Changing a nanobody against YhbY

The target is the ribosome assembly RNA-binding protein YhbY from Pseudomonadota: MLQITSLQRRELRARAHGLNPVVSIAENGLTEAVLKEIDVCLKAHELIKIRVYGESRDDRIAYYEQICEQLAAAQVQHIGKLLVVYRPAPADAAAVNSEKGQKSRRSAPRKTKRSFQG

The starting nanobody, numbered sequentially like the target, is: EVQLVESGGGLVQAGGFLRLSCELRGSISSLKLMAWFRQAPGKEREFVAGMTSSGYTKEFVKGRFTISRDNAKSTVYLQMSSLKPEDTAIYFCARGDRDVVVKSEKYFDYWGRGTQVTVSS

This is the structural model for those sequences.
Amino acid sequence: MLQITSLQRRELRARAHGLNPVVSIAENGLTEAVLKEIDVCLKAHELIKIRVYGESRDDRIAYYEQICEQLAAAQVQHIGKLLVVYRPAPADAAAVNSEKGQKSRRSAPRKTKRSFQG
Amino acid sequence: EVQLVESGGGLVQAGGFLRLSCELRGSISSLKLMAWFRQAPGKEREFVAGMTSSGYTKEFVKGRFTISRDNAKSTVYLQMSSLKPEDTAIYFCARGDRDVVVKSEKYFDYWGRGTQVTVSS
């Protein structure tokens, strides 16, 4: 499971506020096909909302834990039947880890693509 | 008919170790979601560890218990280390038809008879 700081989580929650769900987990649950779809969506968007159908909060908690552990992603927020998940690209993941050391960051315009999600 | 057969329980000193085994026998050969639960005297049965067919694991006894499997032997294991008196319980193996680790016993269709683990101080 990707670890993020409280500050990072707060920033990601703010970014996620306006996003629409891009993947659903239906009554068949968290199948291999659904995990693959989530992986594809994370590669494309890095920060996504997942809608979970069904009544069981136990299932939602289990789905969230498994998704983030298997896909090396971070838990950002669990609101009702929505799961917010974050996984930066490998270069971004290295930069996230470097941020723990307060390293300077290039002024790259990477977030233009991310700013149009949702 | 599906049968789960636990073994490896017994009496052990505090700080010791045990490995529990659970063999799946009968008409179904795939392990799918496998889990260990335990029930101490006077307590509710509680989740200990679980493992999906894809190899995803969940263990709730911090760093002391590890679930693993051998698909060729249709067997799941619970490696228990640094055992404490509070680990004294009947340990049950369970199988469910899910691909995610759920912790409530209602999601498990097949159960073993249990194996007693007693940890003396």

All structures and outcomes here come from computer prediction, and none has been tested experimentally.

Q: In the binder's CDR3 loop, Y107 donates or accepts a hydrogen bond with target S56. What does Y107E do?

A: The candidate is expected to be a weaker binder, so the starting design remains the reference, the best so far. Its position on the target is uncertain. Glutamate probably suits this spot poorly because target D58 and D59, also negative, lie nearby.

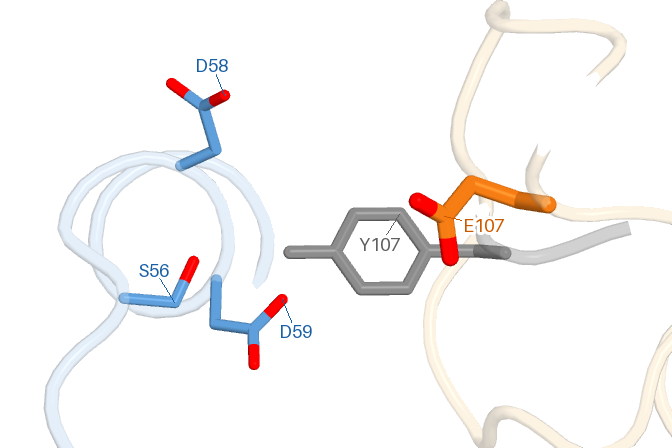
Y107E near target S56, D58 and D59, with the old side chain gray, the new one orange and target residues blue. Dashes in these pictures mark polar contacts in a single prediction; the description keeps to bonds found in a majority of the models.

Q: Binder Y56, in CDR2, rests against target Q66 and Q70 and hydrogen-bonds to E69. In CDR3, V100 contacts target A62, Y63 and Q66, while S104 grazes D58. What happens with Y56F, V100W and S104Y?

A: Computed binding goes up, and all three changes enter the reference. F56 keeps its packing without the hydrogen bond. W100 spreads across target N28, G29, L30, D59 and Y63, hydrogen-bonding to D59, and Y104 leans on D58. Binder S54 now meets target E32, and binder K106 forms a salt bridge with target D58. The larger rings plausibly bury more surface, though no single change can be credited.

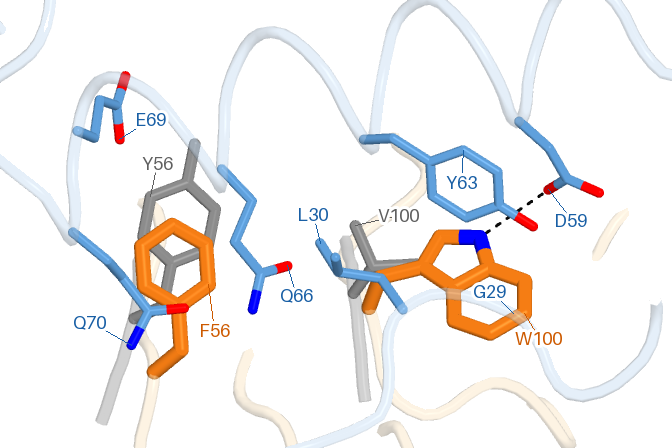
V100W and Y56F with target G29, L30, D59, Y63, Q66, E69 and Q70.

Q: Binder W100 holds that broad patch, and K106 pairs with target D58. How do W100F and K106H fare?

A: They are predicted to destabilize the complex greatly, and no reliable arrangement emerges. Phenylalanine lacks tryptophan's hydrogen-bond donor and histidine is mostly uncharged, so either could be responsible.

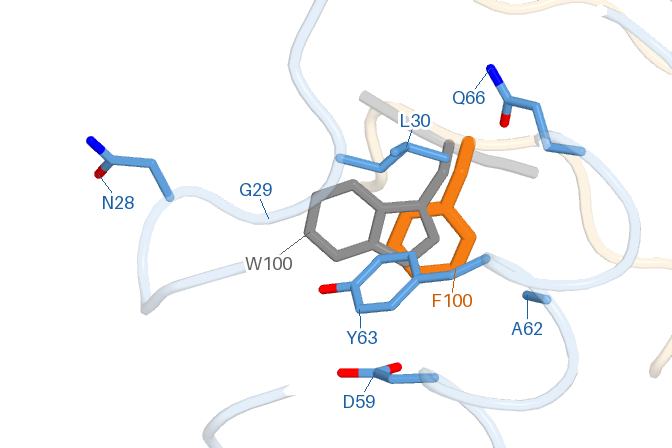
W100F with target N28, G29, L30, D59, Y63 and their neighbours.

Q: Binder D99 in CDR3 only brushes target L30 and Q66, while Y107 now lies against D58 and hydrogen-bonds to it. What follows from D99N and Y107R?

A: Computed binding goes down. N99 hydrogen-bonds to the target's L30 backbone, contacts E32 and bonds to Q66 through its own backbone, while R107 pairs with target D59. However, binder R98 and K106 lose their salt bridges to target D59 and D58, and binder S54 leaves E32. The new contacts seem to displace existing ones.

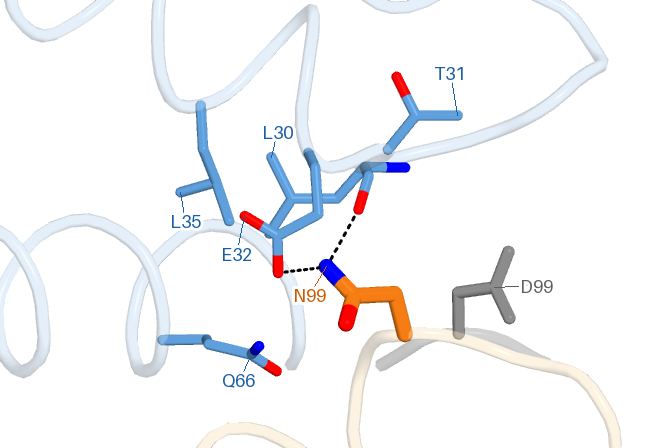
D99N beside target L30, E32 and Q66.

Q: Binder F56 lies on target Q66 and Q70, and Y107 on D58. What about F56R with Y107E?

A: A much weaker binder is expected, with no dependable placement. Two aromatic contacts are given up together, and glutamate again probably faces repulsion from the target's aspartates.

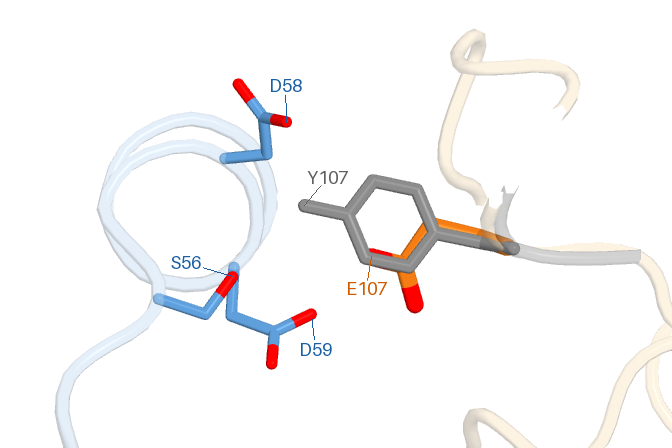
Y107E near target S56, D58 and D59, with the variant overlaid on the earlier design's pose.

Q: Binder W100 reaches from the target's N28–L30 loop to helical D59 and Y63. What does W100N do alone?

A: It is predicted to destabilize the complex severely, leaving the binder's position unresolved. With its surroundings unchanged, the small amide probably cannot replace the surface that tryptophan covers.

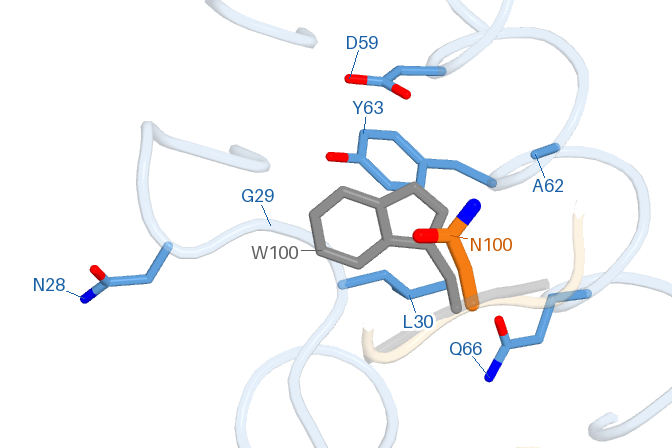
W100N among target N28, G29, L30, D59 and Y63.

Q: Binder F56 sits on the target helix at Q66 and Q70. What is the effect of F56Y?

A: This candidate is expected to be a stronger binder and becomes the reference, now differing from the start by V100W and S104Y. Y56 keeps both contacts, adds packing against target E69 and regains the hydrogen bond to it. Only a hydroxyl is added, so that bond is the likely reason.

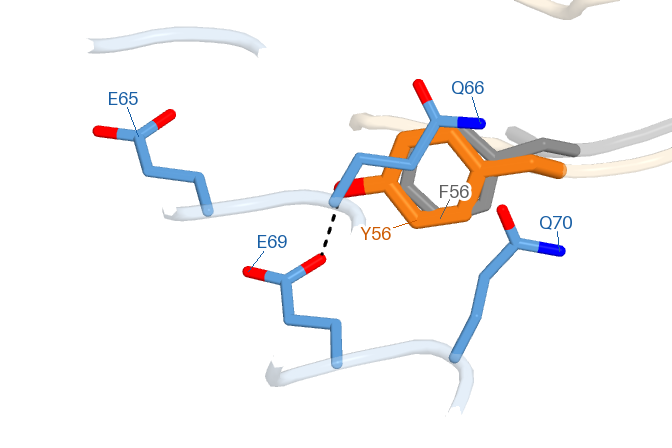
F56Y beside target E65, Q66, E69 and Q70.

Q: Binder K58, in CDR2, forms salt bridges with target E65 and E69. Binder Y104 and Y107 both contact target D58, Y107 with a hydrogen bond. How do K58R, Y104N and Y107Q fare?

A: Computed binding falls sharply. R58 keeps both salt bridges, N104 hydrogen-bonds to target D58, and Q107 still touches it. Yet binder Y56 loses its bond to target E69, and binder S54 its contact with E32. Those losses may contribute, but the responsible change is not isolated.

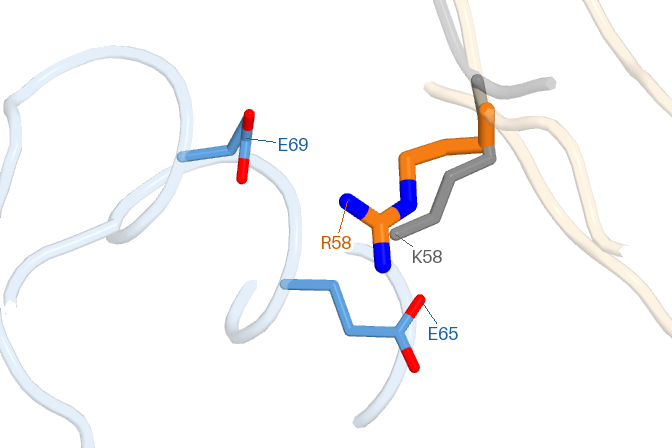
K58R facing target E65 and E69.

Q: Binder W100 spans the target's loop and helix, while K103 in CDR3 has no lasting partner. What do W100N and K103R give?

A: The expected result is a far weaker binder that cannot be placed with confidence. Arginine apparently does not make up for the missing tryptophan here.

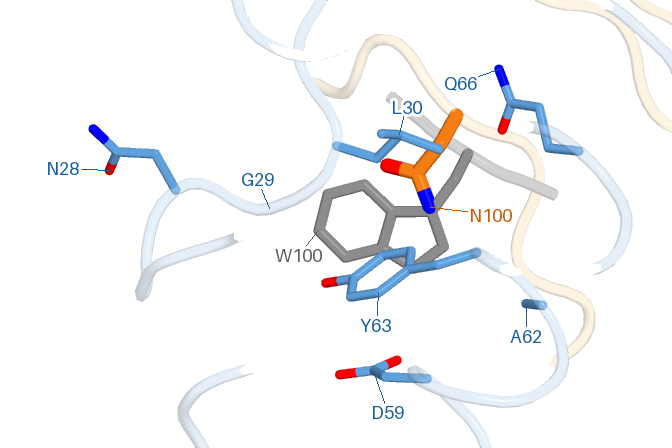
W100N with target N28, G29, L30, D59 and Y63.

Q: Suppose W100N and K103R are joined by Y107N, replacing the binder tyrosine bonded to target D58. What then?

A: Computed binding is about level with the reference, which is kept. The binder shifts. N100 hydrogen-bonds to the target backbone at N28 and L30, R103 contacts target A62 and pairs with E65, and N107 has no steady partner. Binder S54 trades target E32 for Q70, and binder V101 meets L30. Against this, binder R98 and Y104 lose their contacts, and binder D99 approaches the like-charged target E32. Removing Y107 may allow a pose that accommodates asparagine at 100.

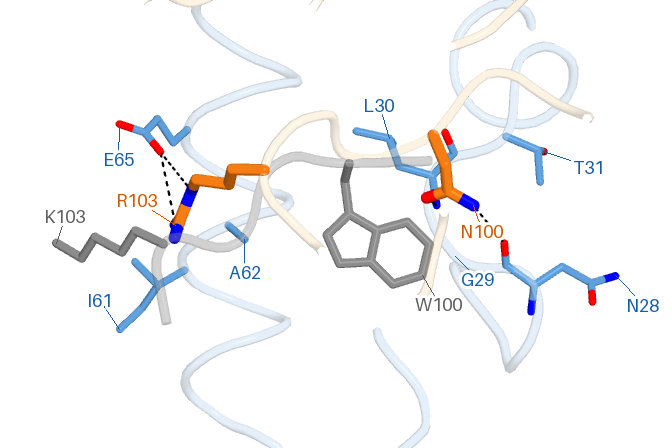
W100N and K103R with target N28, G29, L30, A62 and E65.

Q: Binder Y56 and K58 grip the target helix around E69, and V101 in CDR3 hydrogen-bonds through its backbone to target Q66. What comes of Y56L, K58N and V101Y?

A: These changes are predicted to destabilize the complex greatly, and no clear binding mode appears. Losing both the hydroxyl and the positive charge beside target E69 is a plausible cause, though the bulk at 101 could also matter.

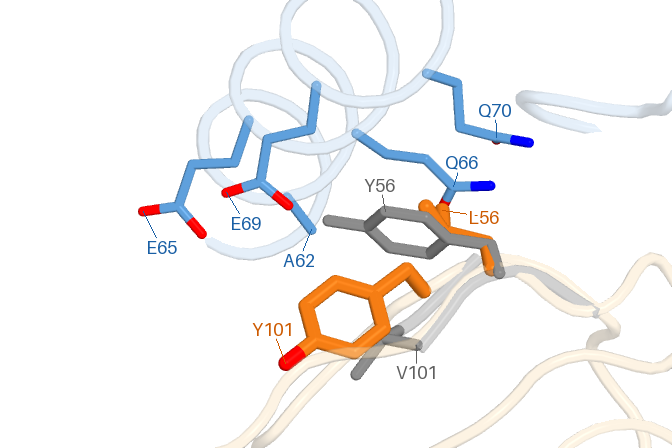
Y56L and V101Y near target A62, E65, Q66, E69 and Q70, overlaid on the earlier design's pose.

Q: In CDR3, binder V102 skims target D59 and A62, and Y104 rests on D58. What do V102F and Y104H do?

A: Computed binding drops steeply, and the placement becomes uncertain. Phenylalanine might crowd the loop, but these light contacts do not explain so large a loss.

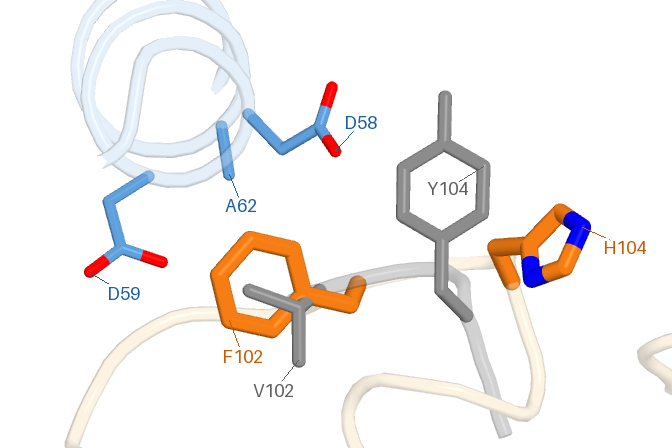
V102F and Y104H near target D58, D59 and A62.

Q: Binder W100 covers the patch around target L30 and Y63, while Y104 and Y107 contact D58. How do W100S, Y104N and Y107H compare?

A: Predicted binding is essentially unchanged, and the reference stays. S100 touches target L30 and Y63, N104 has no stable contact, and H107 hydrogen-bonds to D59. Binder R98 swaps its salt bridge for a bond to the target's N28 backbone, and binder D99 engages target E32 as S54 leaves it. Again, rearranged contacts seem to offset a small residue at 100 when 107 also changes.

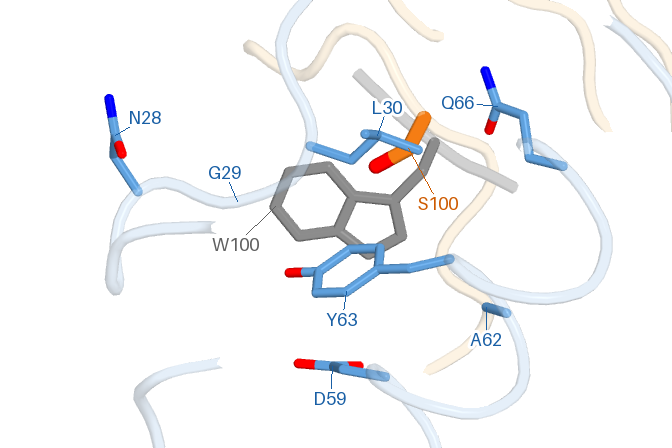
W100S among target N28, G29, L30, D59 and Y63.

Q: Binder S54 in CDR2 touches target E32, K58 pairs with E65 and E69, and W100 covers its usual patch. What results from S54H, K58R and W100I?

A: The candidate is expected to be a much weaker binder, with no trustworthy pose. Replacing tryptophan while Y107 remains is a likely cause, although the other changes are not cleared.

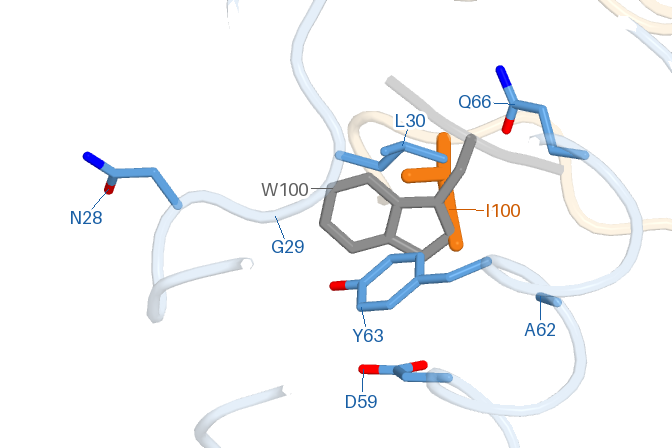
W100I with target N28, G29, L30, D59 and Y63.

Q: Binder Y56 and K58 share target E69, and V102 lightly contacts D59 and A62. What about Y56N, K58N and V102H?

A: Computed binding goes far down, and the binder finds no well-defined position. The two amides probably cannot replace a ring and a charge on the target helix, while histidine's part is unknown.

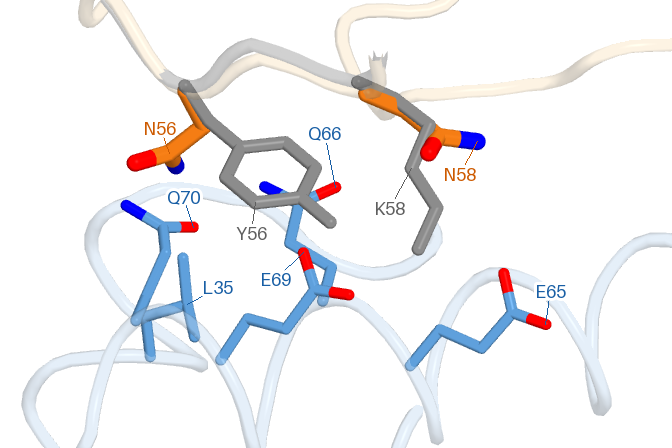
Y56N and K58N near target E65, Q66, E69 and Q70, overlaid on the earlier design's pose.

Q: Binder Y56 hydrogen-bonds to target E69, while Y104 and Y107 lie against D58. What do Y56F, Y104V and Y107T do?

A: They are predicted to destabilize the complex. F56 and V104 keep their packing, but the bond to target E69 disappears and T107 makes no lasting contact. A new salt bridge from binder K103 to target E65 apparently does not compensate.

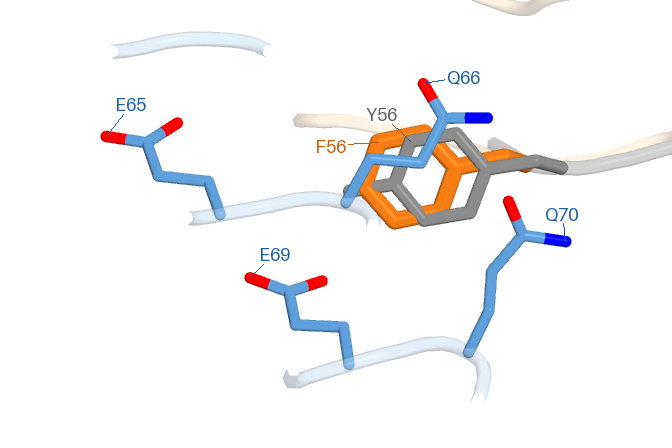
Y56F beside target E65, Q66, E69 and Q70.

Q: Binder W100 still hydrogen-bonds to target D59 and covers L30 and Y63. How does W100N alone fare now that the reference has Y56?

A: Once more a far weaker binder is expected, with its placement in doubt. The restored hydroxyl seems unable to offset the lost tryptophan surface.

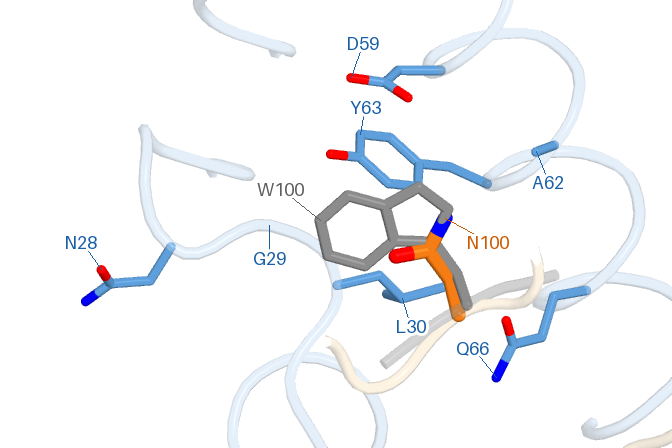
W100N with target N28, G29, L30, D59 and Y63.

Q: Binder S54 meets target E32, and Y104 rests on target D58. What happens with S54H and Y104N?

A: Computed binding rises greatly, and both changes enter the reference. H54 lies against target E32, N104 only grazes D58, and binder K103 forms a salt bridge with target E65. Histidine may fit the glutamate better, or the smaller residue at 104 may free its neighbour K103. Both changes also appear in poorer candidates, and neither is tested alone.

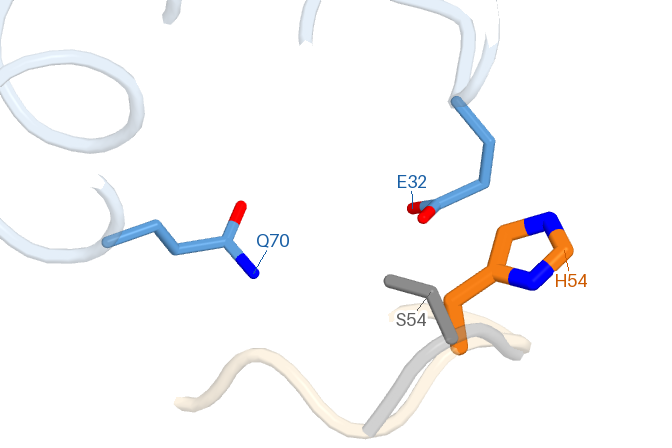
S54H beside target E32 and Q70.

This candidate is the best overall. It carries S54H, V100W and S104N, has a confidently modelled interface and is expected to be a far stronger binder than the start: EVQLVESGGGLVQAGGFLRLSCELRGSISSLKLMAWFRQAPGKEREFVAGMTSHGYTKEFVKGRFTISRDNAKSTVYLQMSSLKPEDTAIYFCARGDRDWVVKNEKYFDYWGRGTQVTVSS

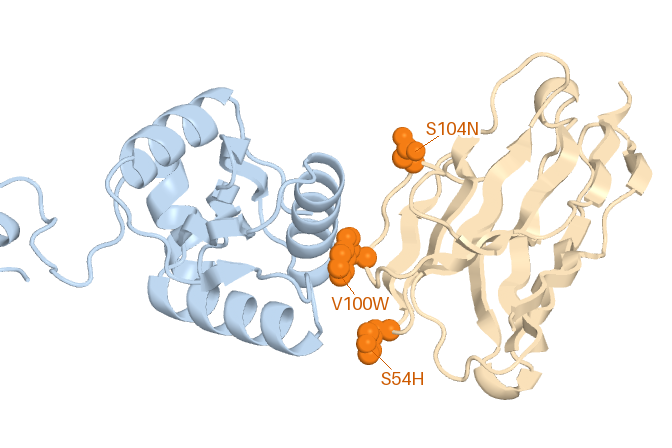
The final complex, with the target pale blue, the binder pale orange and side chains that differ from the start as orange spheres.

Against this acidic face of YhbY, the predictions favor aromatic side chains that can hydrogen-bond, supported by positive charges. Binder position 100 suits tryptophan, covering target N28–L30 and Y63 and bonding to D59. Position 56 suits tyrosine, lying on target Q66 and Q70 and bonding to E69, and position 107 suits tyrosine at target S56 and D58. Binder K58, R98 and K103 supply salt bridges to target E65 and E69, to D59, and to E65, respectively. Histidine at 54, against target E32, is favored together with asparagine at 104.

The predictions disfavor glutamate at binder position 107, removing the hydroxyl at 56, and replacing Y56 and K58 together. They also disfavor shrinking W100, which at best breaks even, and only when position 107 and another residue change with it.